Engineer: The target is a DUF6922 domain-containing protein from Chloroflexota: MSPTANTAGEAAPPDDDLPLTPNGIPVSLRPCFQEYTLEKLDPERDAFTVIERTLARGNRRELRWLFARYGRERLAEWVRQAGWYLLPKRRFHLWRAYFDIHDYRRNPLGHGVWPY

The starting design is a 69-residue minibinder: PLRPEAIELRQAIQDAIDEALERLVQALGGNVSDREFFRMLDRAYDYHFYEALGMDPDEFFAYLEEDED

In silico complex, binder last:
Amino acid sequence: MSPTANTAGEAAPPDDDLPLTPNGIPVSLRPCFQEYTLEKLDPERDAFTVIERTLARGNRRELRWLFARYGRERLAEWVRQAGWYLLPKRRFHLWRAYFDIHDYRRNPLGHGVWPY
Amino acid sequence: PLRPEAIELRQAIQDAIDEALERLVQALGGNVSDREFFRMLDRAYDYHFYEALGMDPDEFFAYLEEDED
């Protein structure tokens, strides 16, 4: 049936009892960031990597946090620009369908063009 | 840290959940709010963990972690 164009902006509320680092990153994401010190990750400075790893491996609670923190539009743009070659194939297809993405980057990150 | 076998099992379950959600979103025509999406995600977790495995997701992931010191 016809899509309802403007329902995409209604964010799910974050889980009130999800433990966060002092910088605001869910502690439960630590397995996705084993080569980092999770407590030193900053949601704005490191947004590209936080979005990547959470979209790639995040569970329902971390994903709910991610959508609340960055918003649907920023996440959709990230998937459009980087999802094809950075996300696990199964997860990319989920996010492409969810965000209703028709045009997405299929080449590796270009010379000097990315990331946002 | 998770054992290699546990990592693969966790991935297989995530793939099944992701596939179910992709199909459901496509059946709805791609017009799904964040609230509705997360309700569907919760239901997919309930199906795969409670119905198919008889386990709470948190219990399942704790089972995979093994408490080696």

Where do they meet?

Analyst: The binder's first two helices lie against a mostly helical site. The target offers positive charges, including Arg60, Arg64, Arg90 and Arg91, and nonpolar surface at Leu63, Phe67, Leu94, Trp95 and Tyr98. All structures and outcomes here are computed, not measured.

Engineer: The first trial gives the binder glutamate in place of Asp18, tyrosine in place of Gly30, tryptophan in place of Ser33 and valine in place of Phe38. Should I worry?

Analyst: Yes, binding is predicted to worsen sharply, with no reliable pose. Binder Phe38 rests against target Ala12, Leu63, Arg64 and Phe67, and valine may be too small to substitute, though any of the replacements could be responsible.

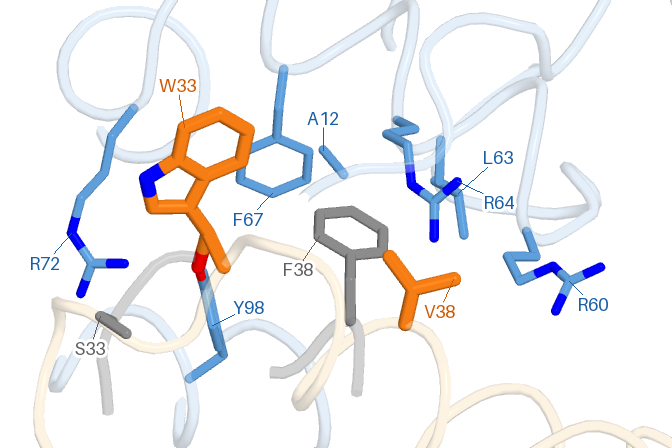
Valine 38 and tryptophan 33 (orange) replace the old side chains (gray), with target Phe67 and Arg72 in blue. In every panel, a dashed line is a polar contact in that particular model; the description keeps to bonds found in a majority of the models.

Engineer: How do isoleucine in place of Val25, tyrosine in place of Gly30 and glutamine in place of Asp34 stack up against the start?

Analyst: Ahead in predicted binding, making this the running best. Binder Ile25 still meets target Ala97 and Tyr98, while the binder's loop residue Tyr30 finds no lasting partner. Position 34 trades polar bonds to target Arg72 and Tyr98 for contact with Phe67. The contacts don't single out a cause.

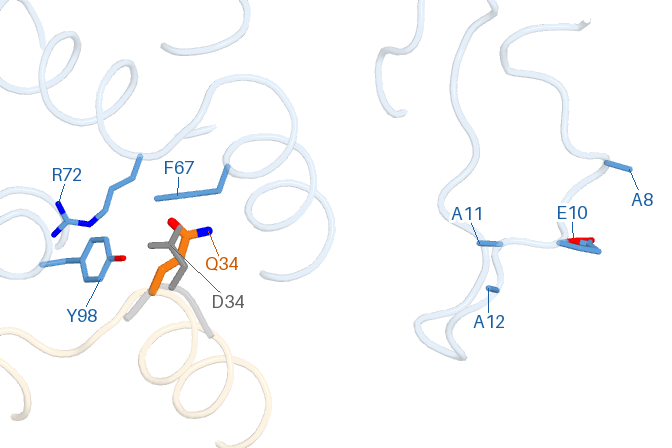
Glutamine in place of Asp34, with target Phe67, Arg72 and Tyr98.

Engineer: Up, down or flat: tryptophan in place of Asp15 and Tyr45, and isoleucine in place of Phe38?

Analyst: Far down in the prediction, with no convincing placement. Bulky indoles may fit poorly beside target Arg90 and Arg60, and the ring facing target Phe67 is gone.

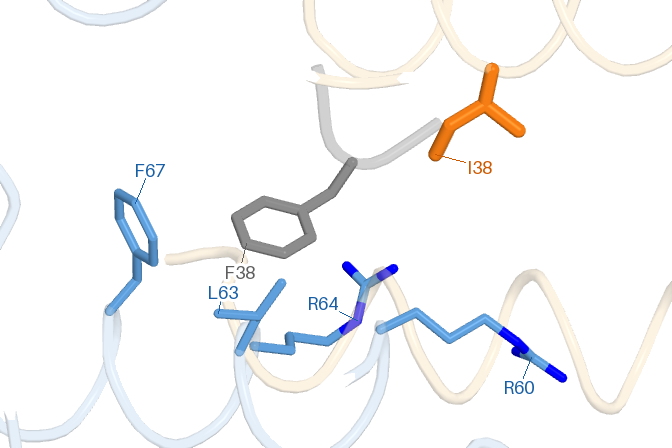
Isoleucine in place of Phe38, overlaid on the earlier pose, with target Leu63 and Phe67.

Engineer: Do arginine in place of Glu22, valine in place of Ile25 and phenylalanine in place of Tyr45 help or hurt?

Analyst: They hurt predicted binding badly, leaving the pose uncertain. Binder Glu22 touches target His93 near Arg90, so reversing its charge may cause repulsion.

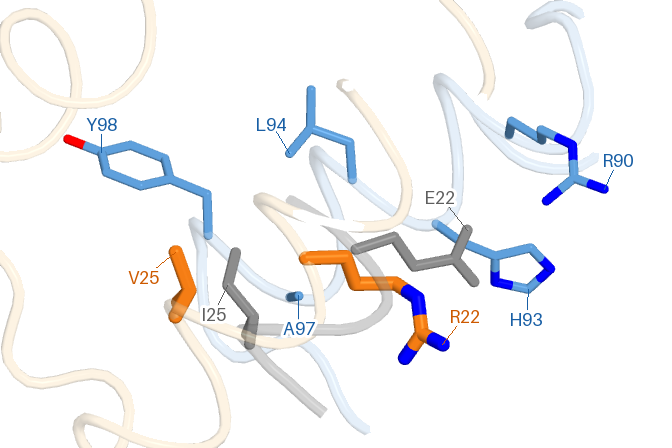
Arginine 22 and valine 25 replacements, with target Arg90, His93 and Tyr98.

Engineer: Explain the effect of methionine in place of Ile25 and Asp46, glutamate in place of Leu41 and tryptophan in place of Asp42.

Analyst: They severely impair modelled binding, and no dependable complex emerges. Binder Asp42 forms salt bridges with target Arg60 and Arg64, and binder Asp46 with Arg60. Neutral side chains cannot supply that pairing.

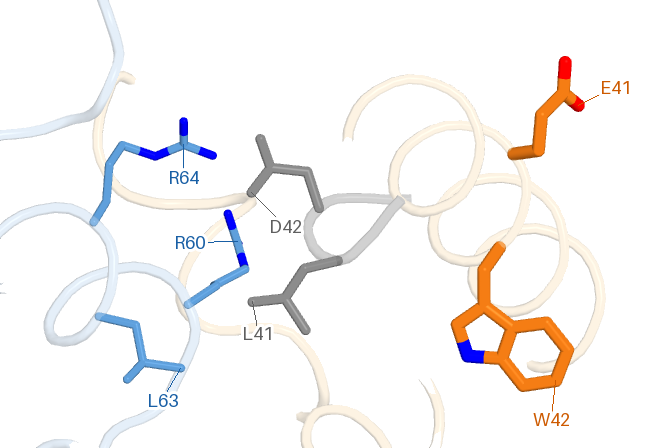
Glutamate 41 and tryptophan 42 replacements, overlaid on the earlier pose, with target Arg60 and Arg64.

Engineer: How do serine in place of Glu22, valine in place of Ile25, and glutamine in place of Asn31 and Phe37 look?

Analyst: Very poor for predicted binding, with the pose unresolved. Binder Phe37 nestles against target Leu94, Trp95 and Tyr98, a surface that probably suits a polar amide less well.

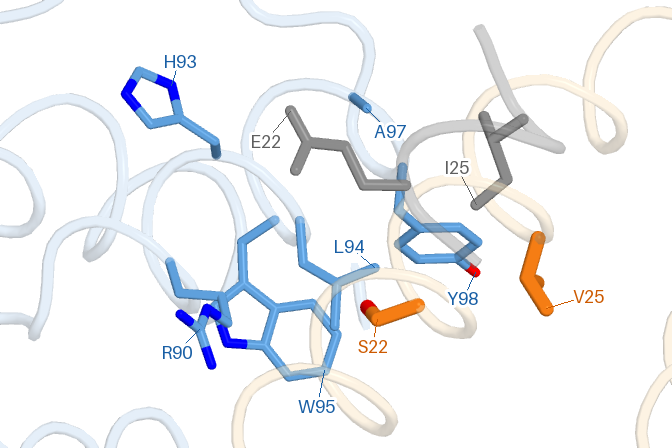
Serine 22 and valine 25 replacements, overlaid on the earlier pose, with target His93 and Tyr98.

Engineer: Might glutamate in place of Gln14, asparagine in place of Asp18 and Gln26, and histidine in place of Asp46 wreck binding?

Analyst: Yes, it is predicted to fall steeply, without a trustworthy pose. The aspartates pairing with target Arg91 and Arg60 both disappear, which may loosen both helices at once.

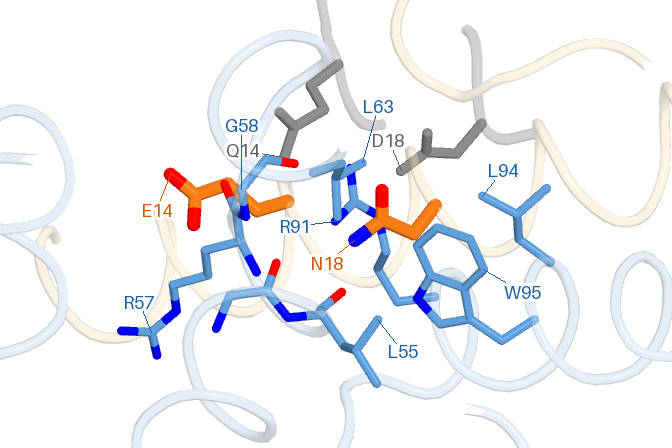
Glutamate 14 and asparagine 18 replacements, overlaid on the earlier pose, with target Arg57 and Arg91.

Engineer: How do alanine in place of Arg10, lysine in place of Ala16 and asparagine in place of Asp18 compare with the running best?

Analyst: Far behind in computed binding. The binder shifts, and its Asn18 touches target Arg91 and Leu94 without the salt bridge. Positions 10 and 16 have no stable target contact before or after, but could act indirectly.

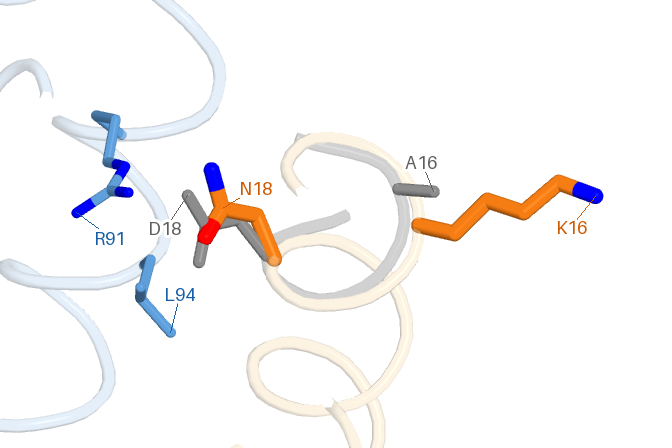
Asparagine 18 and lysine 16 replacements, with target Arg91 and Leu94.

Engineer: Up, down or flat for tyrosine in place of Arg10, alanine in place of Asp18 and serine in place of Asp56?

Analyst: Predicted about flat, so the running best stays. Binder Tyr10 grazes target Arg57 and Asn59, and position 56 remains unengaged. Binder Ala18 keeps target Leu94 but loses Arg91. That salt bridge seems dispensable here, so its loss alone is unlikely to explain the previous trial.

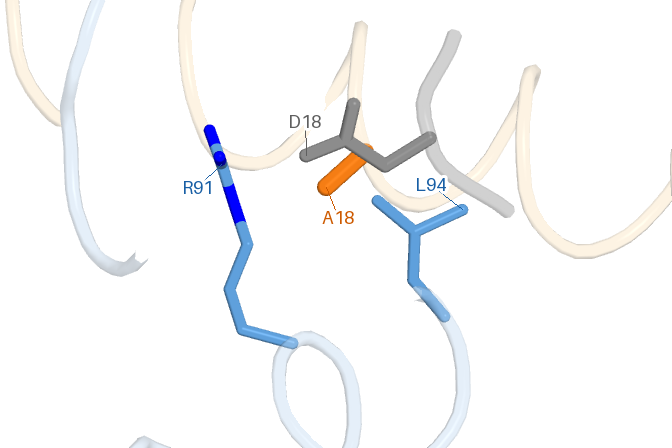
Alanine in place of Asp18, with target Arg91 and Leu94.

Engineer: Do lysine in place of Gln34, glycine in place of Leu41 and serine in place of Asp42 help or hurt?

Analyst: They hurt greatly in the prediction, which settles on no pose. Serine gives up the charge pairing with target Arg60 and Arg64, while glycine removes packing and may destabilize the binder's second helix.

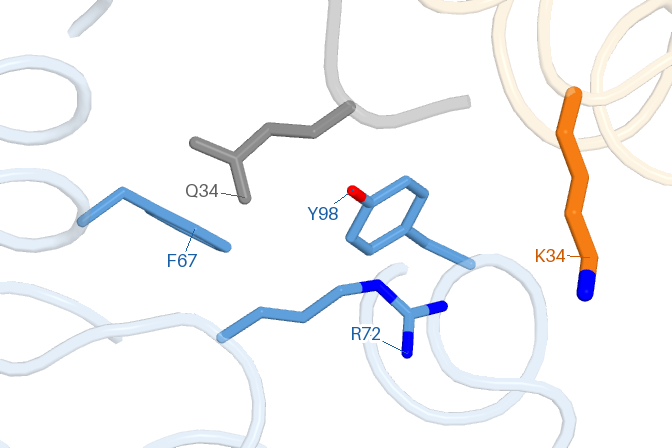
Lysine in place of Gln34, overlaid on the earlier pose, with target Phe67 and Arg72.

Engineer: What do lysine in place of Ile7, asparagine in place of Asp18 and histidine in place of Leu21 do?

Analyst: They strongly impair expected binding, and placement becomes unreliable. Binder Ile7 has no regular target partner and Leu21 only brushes target Leu94, so contacts explain little. Polar replacements might disturb the binder's own fold.

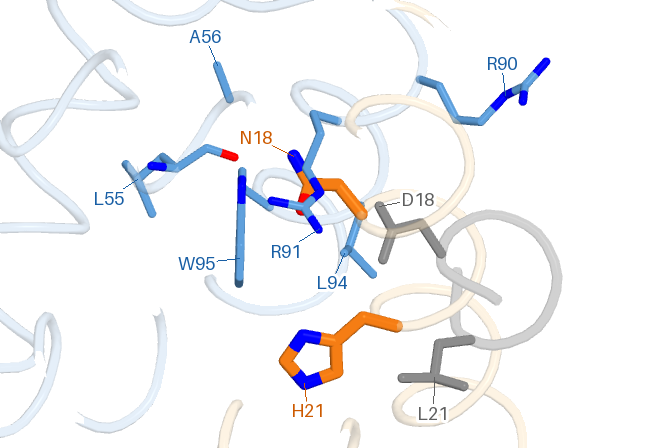
Asparagine 18 and histidine 21 replacements, overlaid on the earlier pose, with target Arg91 and Leu94.

Engineer: How do histidine in place of Arg10, methionine in place of Gln34 and glutamate in place of Phe38 look?

Analyst: Poor; modelled binding deteriorates greatly, with no credible pose. A charge facing target Leu63 and Phe67 is probably costly, even with Arg64 nearby.

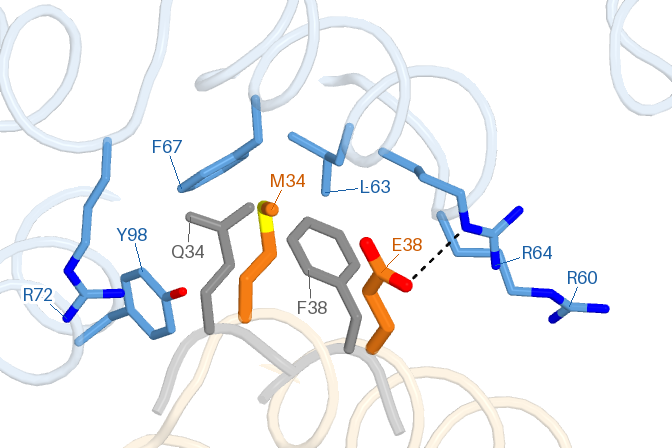
Methionine 34 and glutamate 38 replacements, with target Leu63, Arg64 and Phe67.

Engineer: Should I worry about asparagine in place of Glu22, valine in place of Phe37 and histidine in place of Phe38?

Analyst: Yes, binding is predicted to be much worse, and the arrangement is unclear. Smaller or more polar side chains replace both phenylalanines, probably covering the target's nonpolar surface less well.

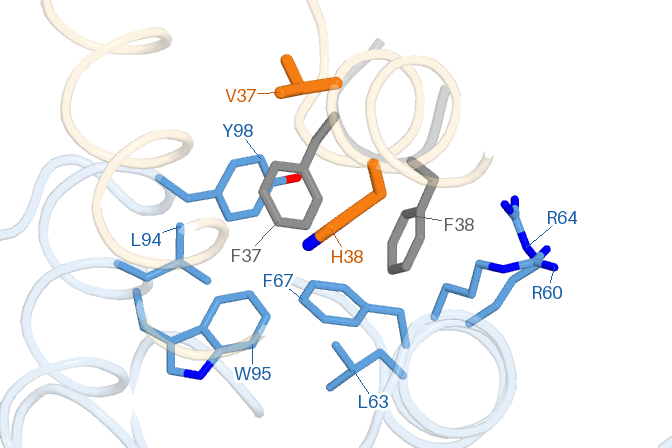
Valine 37 and histidine 38 replacements, overlaid on the earlier pose, with target Phe67 and Trp95.

Engineer: How does tyrosine in place of Asp15 and Gln26, with tryptophan in place of Leu41, stack up against the running best?

Analyst: Behind it in predicted binding. The tyrosines meet target Arg90 and Ala97, and tryptophan reaches beyond target Arg60 to Leu63, Leu94 and Trp95. Binder Asn31 loses target Asp100, but the contacts hardly explain the decline. Touching more residues need not mean fitting better.

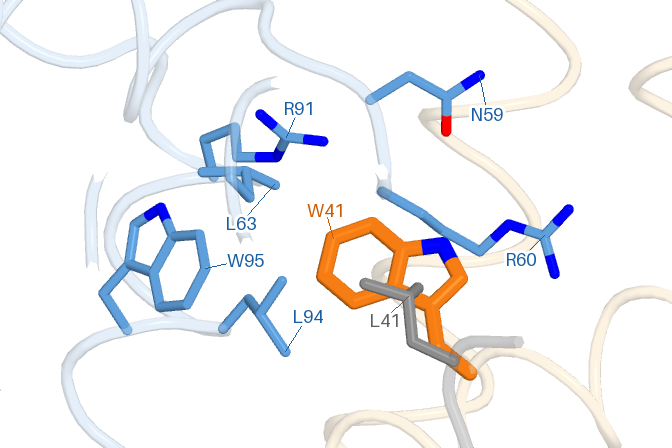
Tryptophan in place of Leu41, with target Arg60, Leu63, Leu94 and Trp95.

Engineer: Up, down or flat: isoleucine in place of Val32, glutamine in place of Phe37 and alanine in place of Tyr45?

Analyst: Sharply down by prediction, with no clear docking. Losing the rings against target Trp95 and Arg60 plausibly strips support from both ends of the second helix's contact.

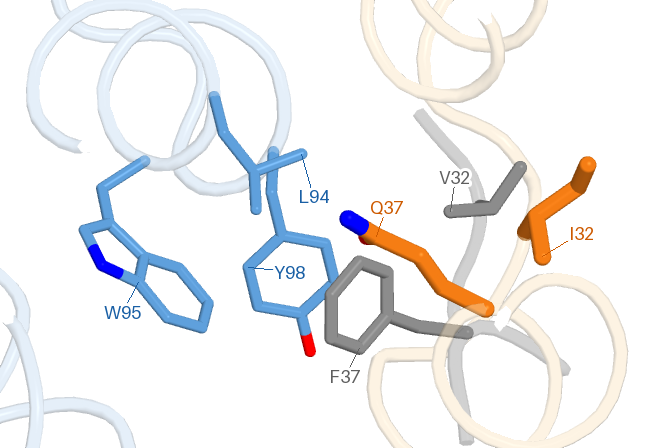
Glutamine 37 and isoleucine 32 replacements, overlaid on the earlier pose, with target Trp95 and Tyr98.

Engineer: Do leucine in place of Ile25, methionine in place of Gln34 and tyrosine in place of Asp42 help or hurt?

Analyst: They hurt computed binding heavily, leaving the pose in doubt. The salt bridges from binder Asp42 to target Arg60 and Arg64 are again a suspect, though this trial doesn't isolate them.

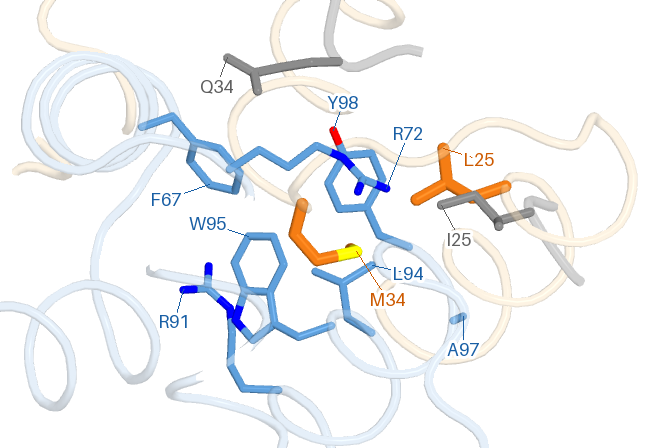
Methionine 34 and leucine 25 replacements, overlaid on the earlier pose, with target Phe67 and Tyr98.

Engineer: Explain what methionine in place of Gln14, arginine in place of Tyr47 and glutamate in place of Phe61 do.

Analyst: They enhance predicted binding and are carried forward. Binder position 14 switches from target Arg91 to Asn59, positions 47 and 61 still lack steady target contact, and binder Phe37 loses target Leu94. These contacts leave the gain unexplained.

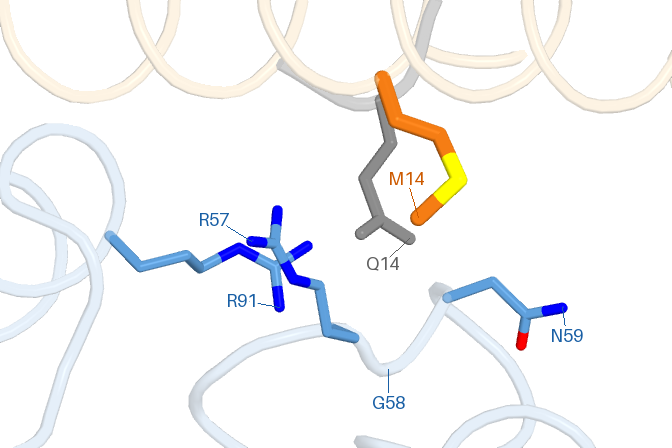
Methionine in place of Gln14, with target Asn59 and Arg91.

Engineer: How do tyrosine in place of Arg10, glutamate in place of Gln34 and serine in place of Tyr45 look?

Analyst: Very poor in the prediction, with no secure pose. Binder Tyr45 lies against target Asn59 and Arg60 and hydrogen-bonds to the latter's backbone. Serine is probably too short for either job.

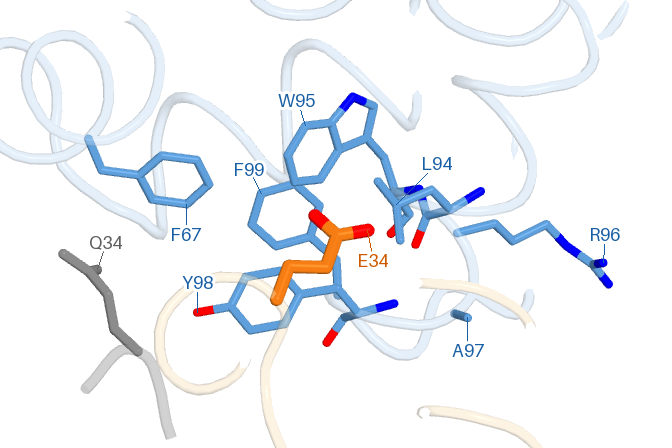
Glutamate in place of Gln34, overlaid on the earlier pose, with target Phe67 and Tyr98.

Engineer: Might arginine in place of Leu24, methionine in place of Leu41, and alanine in place of Leu53 and Glu65 wreck binding?

Analyst: No, they are predicted to enhance it, and are kept. Binder Met41 retains target Arg60 and adds Leu63, perhaps because a flexible chain fits where tryptophan's rigid bulk may not. Binder Tyr30 gains target Ala97 and Asp100, and binder Phe37 regains target Leu94. The other replacements make no lasting target contact but may contribute.

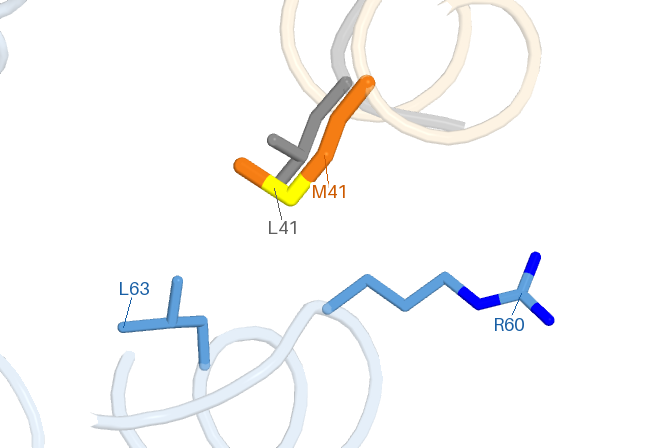
Methionine in place of Leu41, with target Arg60 and Leu63.

Engineer: Which design is best overall?

Analyst: That last one, predicted far better than the start, with a confidently modelled interface: PLRPEAIELRQAIMDAIDEALERRIQALGYNVSQREFFRMMDRAYDRHFYEAAGMDPDEFEAYLAEDED

It carries Met14, Arg24, Ile25, Tyr30, Gln34, Met41, Arg47, Ala53, Glu61 and Ala65.

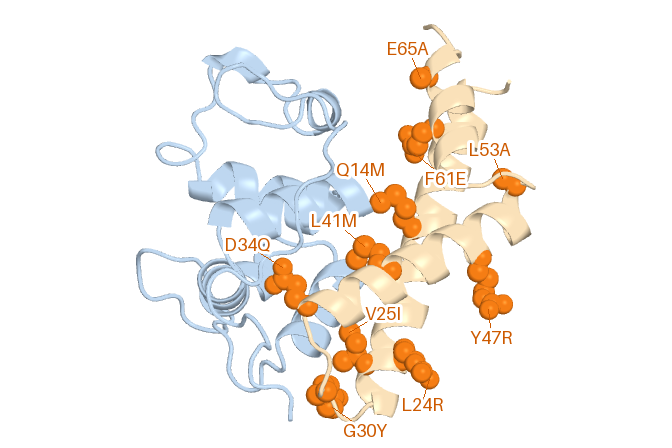
The final complex, with the target pale blue, the binder pale orange and changed side chains as orange spheres.

Engineer: What does this target want from a binder?

Analyst: The predictions favor aromatic packing bordered by acids, though grouped replacements make each assignment an inference. On the binder's second helix, that means Phe37 against target Leu94, Trp95 and Tyr98, Phe38 against target Leu63 and Phe67, and flexible Met41 and aromatic Tyr45 beside target Arg60. Binder Ile25 adds nonpolar contact with target Ala97 and Tyr98.

Among the binder's acids, Asp42 pairs with target Arg60 and Arg64, Glu22 with target Arg90, and Asp58 with target Arg60 and Arg61. Binder Asp18 pairs with target Arg91, although alanine there is tolerated in one combination. The predictions disfavor combinations that shrink those rings or make them polar, remove the acid at 22 or 42, or put tryptophan, glycine or glutamate at 41.